User: The target is the UPF0250 protein Thi970DRAFT_03327 from Chromatiaceae, or possibly one domain of it. Where does this nanobody sit on it?

Target: MTEAHGTVSVDPHASDAPESGETLLEFPSQFPIKAMGLAEQDIATLVLEILARHTDGVAPEQVRHRPSTNGKWLSVTVVFEAQSKAQLDAIYRELTAHEAIVYAL

Starting nanobody: QVQLVESGGGLVQAGGSLRLSCAASGSTLPIIAMGWYRQAPGKQRELVAAITFLGFITYADSVKGRFTLSRDNAKNTVYLQMNSLKPEDTAVYYCNVFLLEDYWGQGTQVTVSS

Predicted structure:
């Protein structure tokens, strides 16, 4: 049986950390996710399906599209109410695993 | 209001290396992603490398194995180590910070001579 012991982190000097934003991702919050892929792959529908598995759903009207100048690529941004870091991690894991999604940010 | 300070571009011979850096300051919102895009003359701006606040890193296929993105969270700074440079890497490189929208640096020229 192998078990790793966790180390309890000492609290950082928190007085200045809130201004960076990285240490104060508070929930719930309006969170933007951007994903890119081939326009022919219906990236917006894929992103909505993934979000539906982890949220109360996101309306198609919340999806913004930015096609490339030659129309081959599509970038979609969805702003939704994120409830936790765990929710976001699960969403990003699914997005980055999908073969039709070139990248997710 | 986000301010981006880029550095590290220049002229280098093929096979050489450069290191770009970009420090972000002034953000009161969480930075969702930081990274680098590039644009060569007559071409579309393309993603080179980006890292999300969760630590996911994405590279363009054309730079995988040659470029390495790293981040110093304490300084809100990303670095792009560019090795084995090719003439095809010649472009203006832009730092990008994604919050609710994209914020862009002014760009730094990278020129790789054959």
């Amino acid at each position: 049986m192998t078990e790793a012991h966790g180390t309890v982190s000492v609290d950082p000097h928190a007085s200045d950390a809130p201004e960076s934003g990285e240490t104060l991702l508070e929930f719930p919050s309006q969170f933007p996710i951007k994903a890119m892929g081939l326009a022919e792959q219906d990236i917006a529908t894929l992103v909505l399906e993934i979000l539906a598995r982890h949220t109360d759903g996101v309306a198609p009207e919340q999806v913004r599209h930015r096609p490339s100048t030659n129309g081959k690529w599509l970038s979609v941004t969805v702003v939704f109410e994120a409830q936790s870091k765990a929710q976001l991690d699960a969403i990003y894991r699914e997005l980055t695993a999908h073969e039709a999604i070139v990248y997710a940010l | 209001q986000v301010q981006l300070v880029e550095s590290g571009g220049g002229l280098v011979q093929a096979g050489g290396s450069l290191r770009l850096s970009c420090a972000a300051s002034g953000s009161t919102l969480p930075i969702i992603a930081m990274g680098w895009y590039r644009q060569a003359p007559g071409k579309q701006r393309e993603l080179v490398a980006a890292i999300t606040f969760l630590g996911f890193i994405t590279y363009a296929d054309s730079v995988k194995g040659r470029f390495t993105l790293s981040r110093d969270n304490a300084k809100n700074t990303v670095y792009l180590q560019m090795n084995s440079l090719k003439p095809e890497d010649t472009a203006v490189y832009y730092c990008n910070v994604f919050l609710l929208e994209d914020y862009w640096g002014q760009g730094t020229q990278v020129t790789v001579s054959s």

Expert: It covers a largely hydrophobic surface formed by target strand residues F31, P32, Y103 and L105, helix residues L88 and Y92, and loop residue L25. Target K34 adds a salt bridge. All structures and binding outcomes here are computed, not measured. Numbering is sequential along each chain, without an antibody scheme.

User: What does the binder mutation F98I do?

Expert: Predicted binding is far weaker. In CDR3, F98 rests against target P32, K34 and L105, and with isoleucine no reliable pose emerges. A smaller, branched side chain probably cannot span that patch.

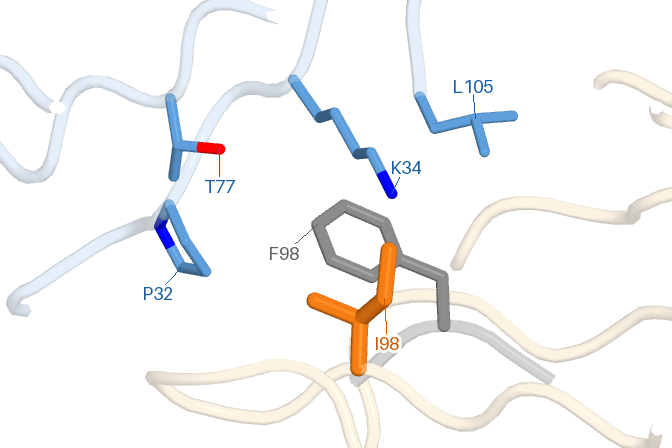
F98I, with the old side chain gray, the new one orange, and target P32, K34 and L105 blue. The close-ups each come from a single predicted structure, whose polar contacts are dashed; a bond that most other predictions lack is treated as absent in the text.

User: What about L54F with F98L?

Expert: The pair is strongly disfavored by the calculation. L54 in CDR2 originally meets target K85, L88 and Y92, but the variant cannot be placed confidently, and this trial does not separate the two effects.

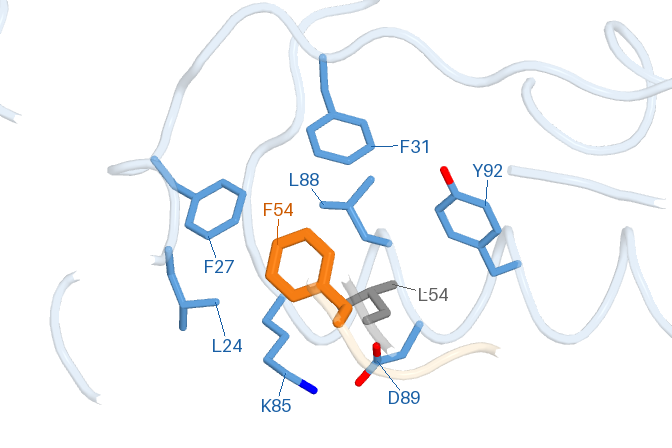
L54F beside target K85, L88 and Y92.

User: And F56Y with F98D?

Expert: This is a much poorer predicted binder, with no dependable pose. F56 in CDR2 lies against target Y92 and gains a hydroxyl, while the F98 ring gives way to a charge. Either could be costly to bury.

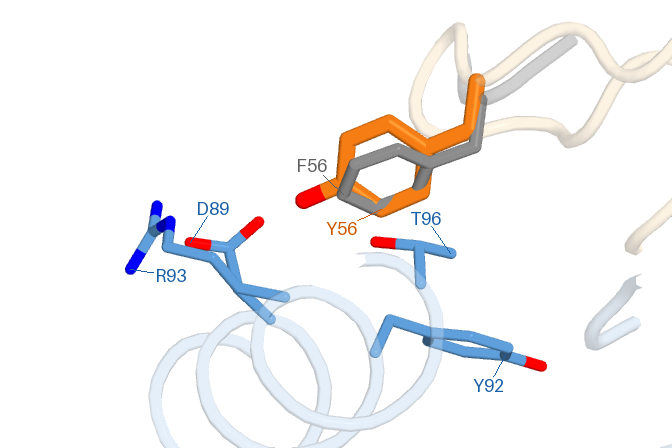
F56Y, laid onto the earlier pose, near target Y92, R93 and T96.

User: How does L100F fare?

Expert: It is expected to enhance affinity and becomes the current lead. L100 in CDR3 reaches only target P32, whereas phenylalanine also meets Q30 and V79. The broader ring appears to cover more of the strand surface.

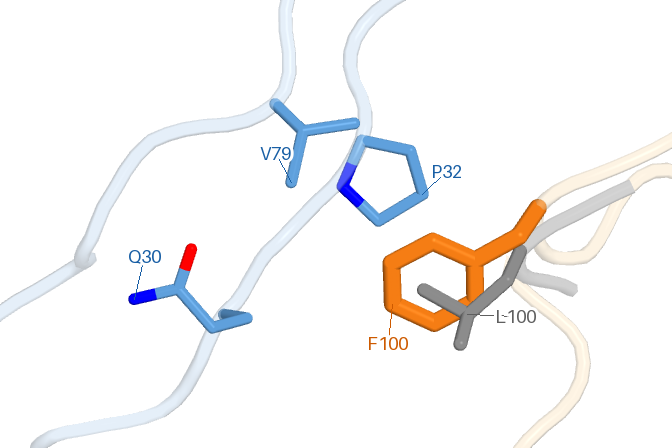
L100F with target Q30, P32 and V79.

User: What happens if T58F is added?

Expert: The result is far inferior by the score. T58 in CDR2 touches target Y103, and the variant has no trustworthy pose. The ring may be hard to accommodate in this design.

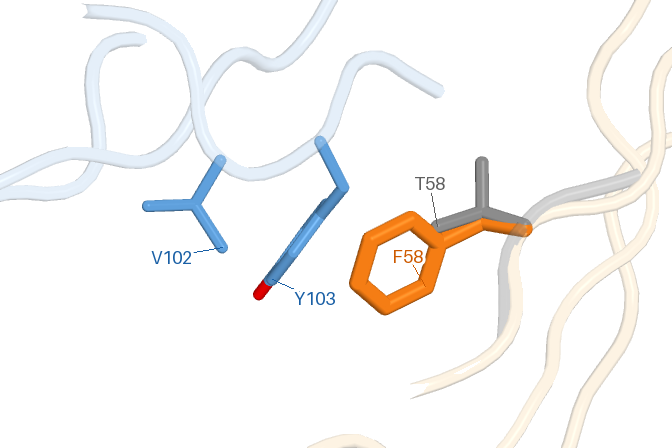
T58F, laid onto the earlier pose, near target V102 and Y103.

User: And E101D?

Expert: It is expected to reduce affinity sharply. E101 in CDR3 forms salt bridges with target R64 and R66, while aspartate keeps only R66, probably because it is shorter. Binder L54 also loses target L88.

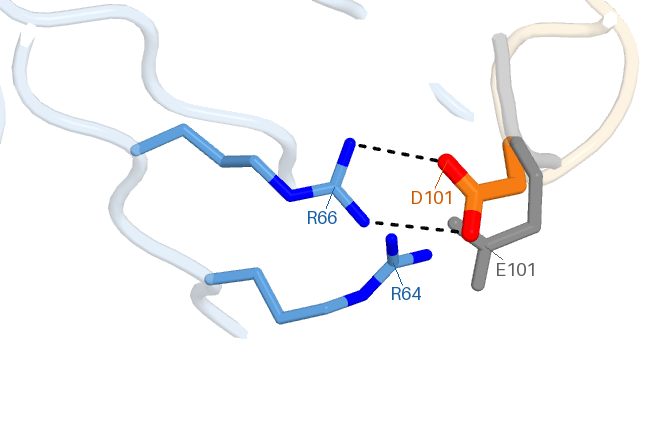
E101D with target R64 and R66.

User: What does F98L do alone?

Expert: Predicted binding is much weaker. The contacts with target P32, K34 and L105 give way to an uncertain pose. Since isoleucine behaves similarly, hydrophobicity alone seems insufficient here.

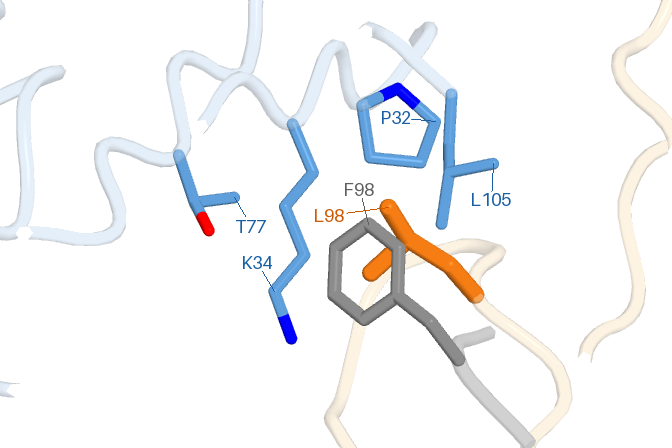
F98L among target P32, K34 and L105.

User: How about D102N?

Expert: The calculation strongly disfavors it. D102 in CDR3 forms a salt bridge with target K34, but asparagine only grazes that lysine, and the pose moves. The side chains are similar in size, which points to the charge as important.

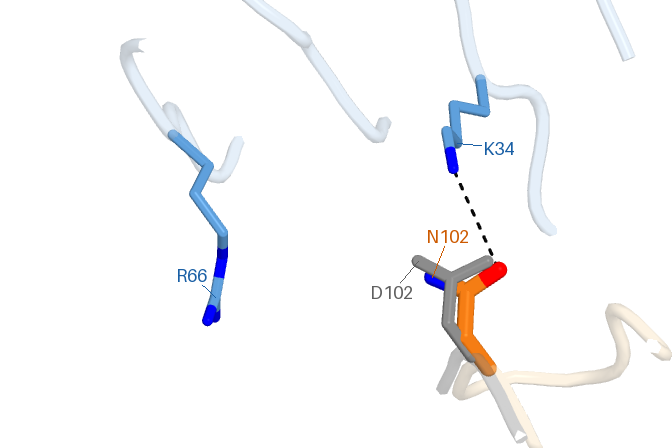
D102N near target K34 and R66.

User: And I32E?

Expert: It is a far poorer predicted binder. I32 in CDR1 sits against target F31 and P32, whereas glutamate finds no stable partner, presumably because a charge suits this nonpolar patch badly. The binder shifts, its F98 gaining target T77 and its A33 losing target L105.

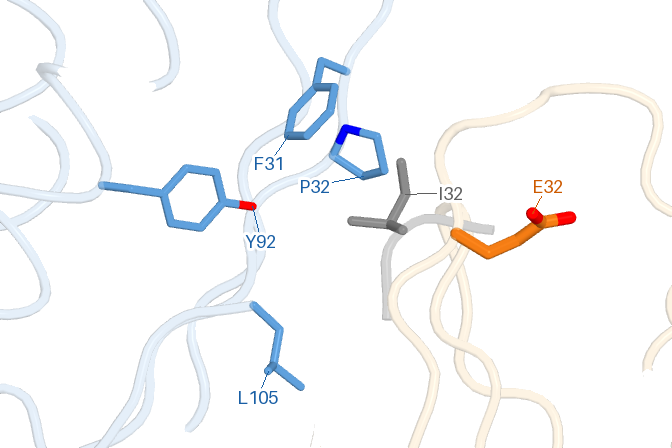
I32E beside target F31 and P32.

User: What about T52N with L54I?

Expert: The pair is superior by the score and joins L100F in the current lead. In CDR2, N52 keeps threonine's contacts with target Y92 and L105 and adds a hydrogen bond to the A104 backbone. I54 retains target Y92 but exchanges K85 and L88 for D89. Target Y92 also gains binder F53 and loses binder F56. The hydrogen bond may help, but neither mutation is isolated.

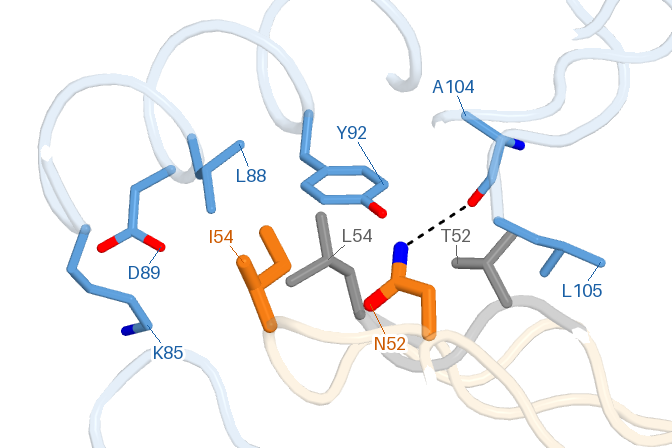
T52N and L54I with target D89, Y92, A104 and L105.

User: How do P30N and F100V fare together?

Expert: They are expected to reduce affinity greatly. P30 in CDR1 touches target T23 and L25, and asparagine keeps only L25. F100 contacts target Q30, P32 and V79 and makes a backbone hydrogen bond to R64, while valine merely brushes P32 and R64. Binder N52 also loses target Y92 and A104, and binder F98 loses target L105. Either mutation could contribute.

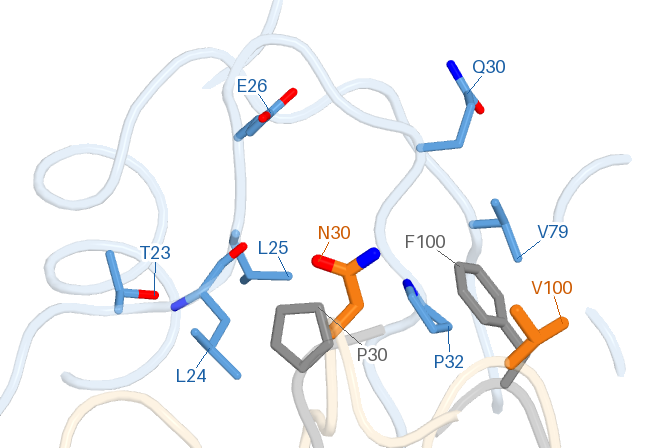
P30N and F100V with target T23, L25, Q30, P32 and V79.

User: And Y59F with F98D?

Expert: This variant is far inferior by the score and has no reliable pose. Y59 in CDR2 hardly meets target S9, whereas F98 in the current lead contacts target P32, I33, K34, T77 and L105. That makes F98D the likelier cause, though it is not tested alone.

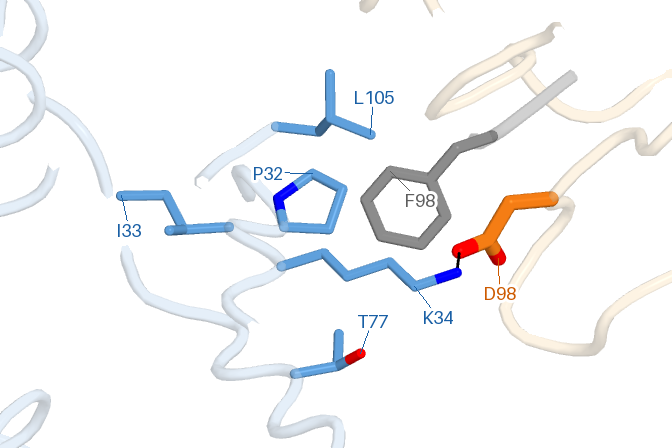
F98D among target P32, I33, K34, T77 and L105.

User: What does G55S do?

Expert: Predicted binding is about the same, so the current lead stays. G55 in CDR2 skims target D11 and A14. In a shifted pose, serine skims target E22, which binder F53 now contacts too. Position 55 seems peripheral either way.

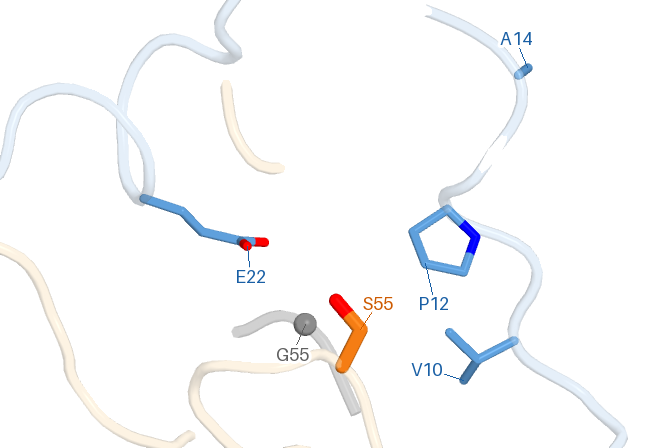
G55S near target A14 and E22.

User: And F98Q?

Expert: It is heavily disfavored by the calculation. The ring's packing around target P32, K34 and L105 is replaced by no convincing pose. A flexible, polar amide probably cannot stand in for a flat aromatic face.

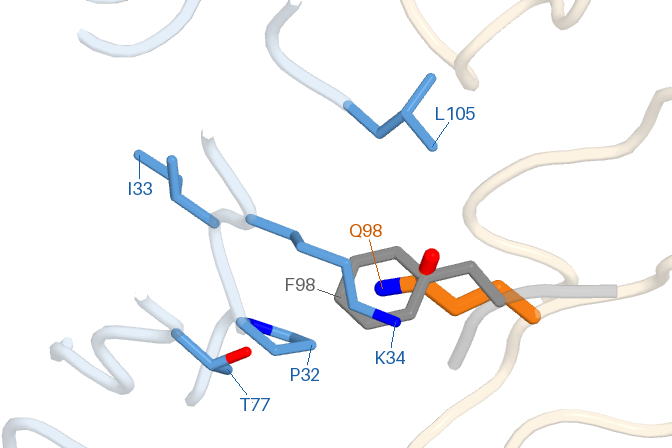
F98Q with target P32, K34, T77 and L105.

User: How about F100I?

Expert: It is a poorer predicted binder. The pose moves, and isoleucine loses target Q30 and V79 while only grazing P32 and R64. Together with the starting leucine, this suggests that aliphatic side chains cover the patch less well than a ring.

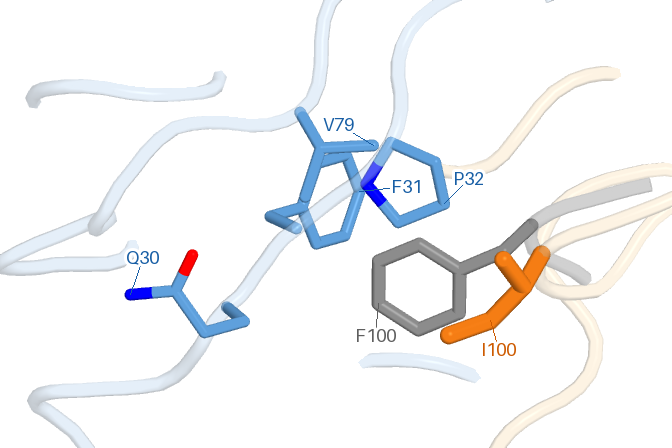
F100I beside target Q30, P32 and V79.

User: What happens with Y59L?

Expert: It is roughly level by the score and is not kept. A faint contact with target S9 becomes a hydrogen bond between backbones. In the binder framework, R45 gains target M1, while Y37 loses its hydrogen bond to target Y103, so the changes may cancel.

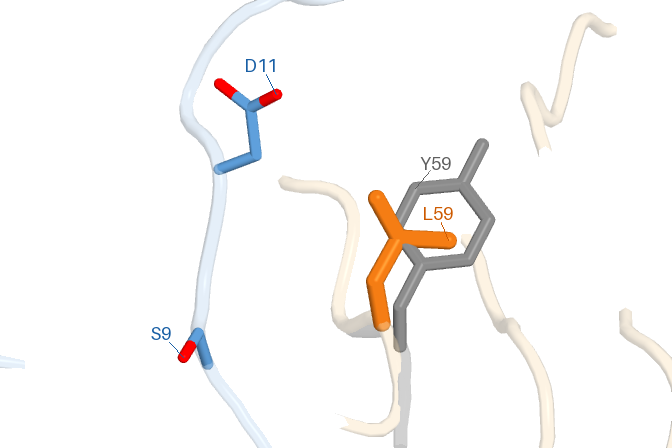
Y59L near target S9 and D11.

User: And T58I?

Expert: Expected affinity is essentially unchanged, and threonine stays. Isoleucine keeps target Y103 and adds V8. That gain may be offset as binder A50 and F98 lose target L105 and binder Y37 loses its hydrogen bond to target Y103.

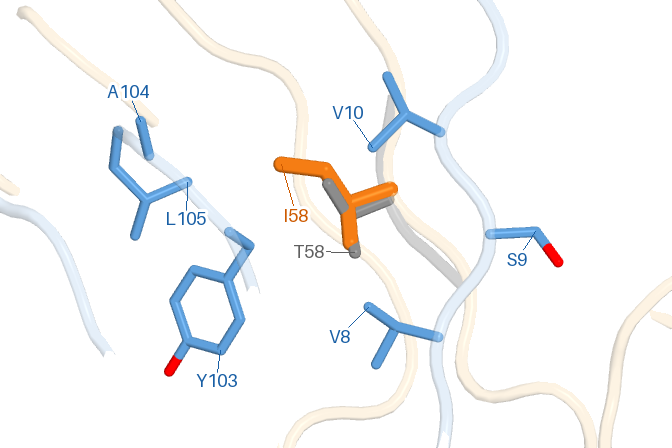
T58I with target V8, Y103 and L105.

User: What does Y59G do?

Expert: Predicted binding is far weaker. The pose shifts, and a light touch on target S9 moves to T7 and V8. Binder A49 and I57 gain target V8 and V10 respectively, but binder N52 and F53 lose target Y92, and the hydrogen bond to target A104 disappears. Since leucine is tolerated, glycine may leave CDR2 too flexible.

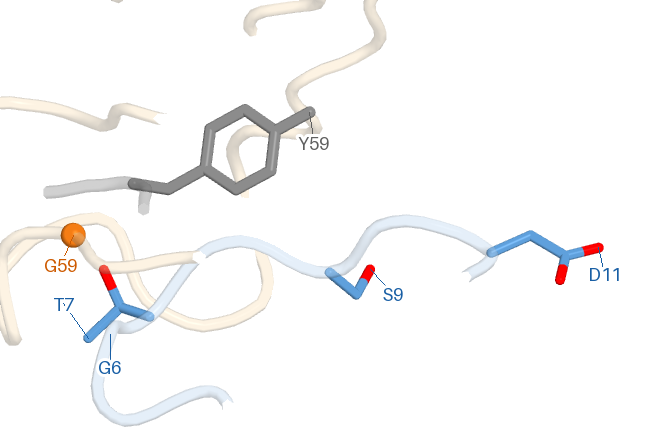
Y59G near target T7, S9 and D11.

User: And T58F on the current lead?

Expert: It is favored by the calculation and is carried forward. Threonine meets only target Y103, while phenylalanine reaches V8, T96, Y103, A104 and L105, apparently filling a mostly nonpolar space. The same mutation is strongly disfavored without T52N and L54I, so one or both may position CDR2 to accept the ring.

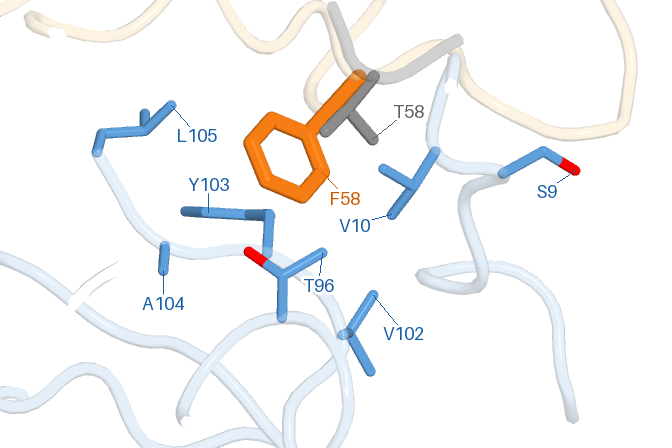
T58F among target T96, Y103, A104 and L105.

User: Which design is best overall?

Expert: The one carrying T52N, L54I, T58F and L100F. It is a far better predicted binder than the start, with a confidently modelled interface.

Final nanobody: QVQLVESGGGLVQAGGSLRLSCAASGSTLPIIAMGWYRQAPGKQRELVAAINFIGFIFYADSVKGRFTLSRDNAKNTVYLQMNSLKPEDTAVYYCNVFLFEDYWGQGTQVTVSS

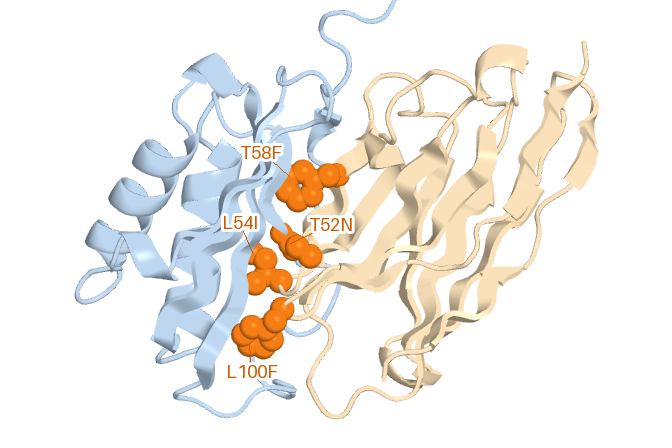
The final complex, with the target pale blue, the binder pale orange and the changed side chains as orange spheres.

User: What does this target want from a binder?

Expert: The predictions favor aromatic rings on the target's strands: binder F98 against P32, K34 and L105, binder F100 against Q30, P32 and V79, and binder F58 around Y103. The last is favored in the design that already has N52, which hydrogen-bonds to the target A104 backbone, and I54, which lies on the target helix. Binder I32 and F53 provide further hydrophobic cover around target F31.

They also favor acidic CDR3 residues, with D102 facing target K34 and glutamate over aspartate at 101, although the E101 salt bridges do not appear in every model, including the final one.

By these predictions, the changes to avoid are smaller nonaromatic side chains at binder 98 or 100, a negative charge at 32, loss of the charge at 102, and glycine at 59.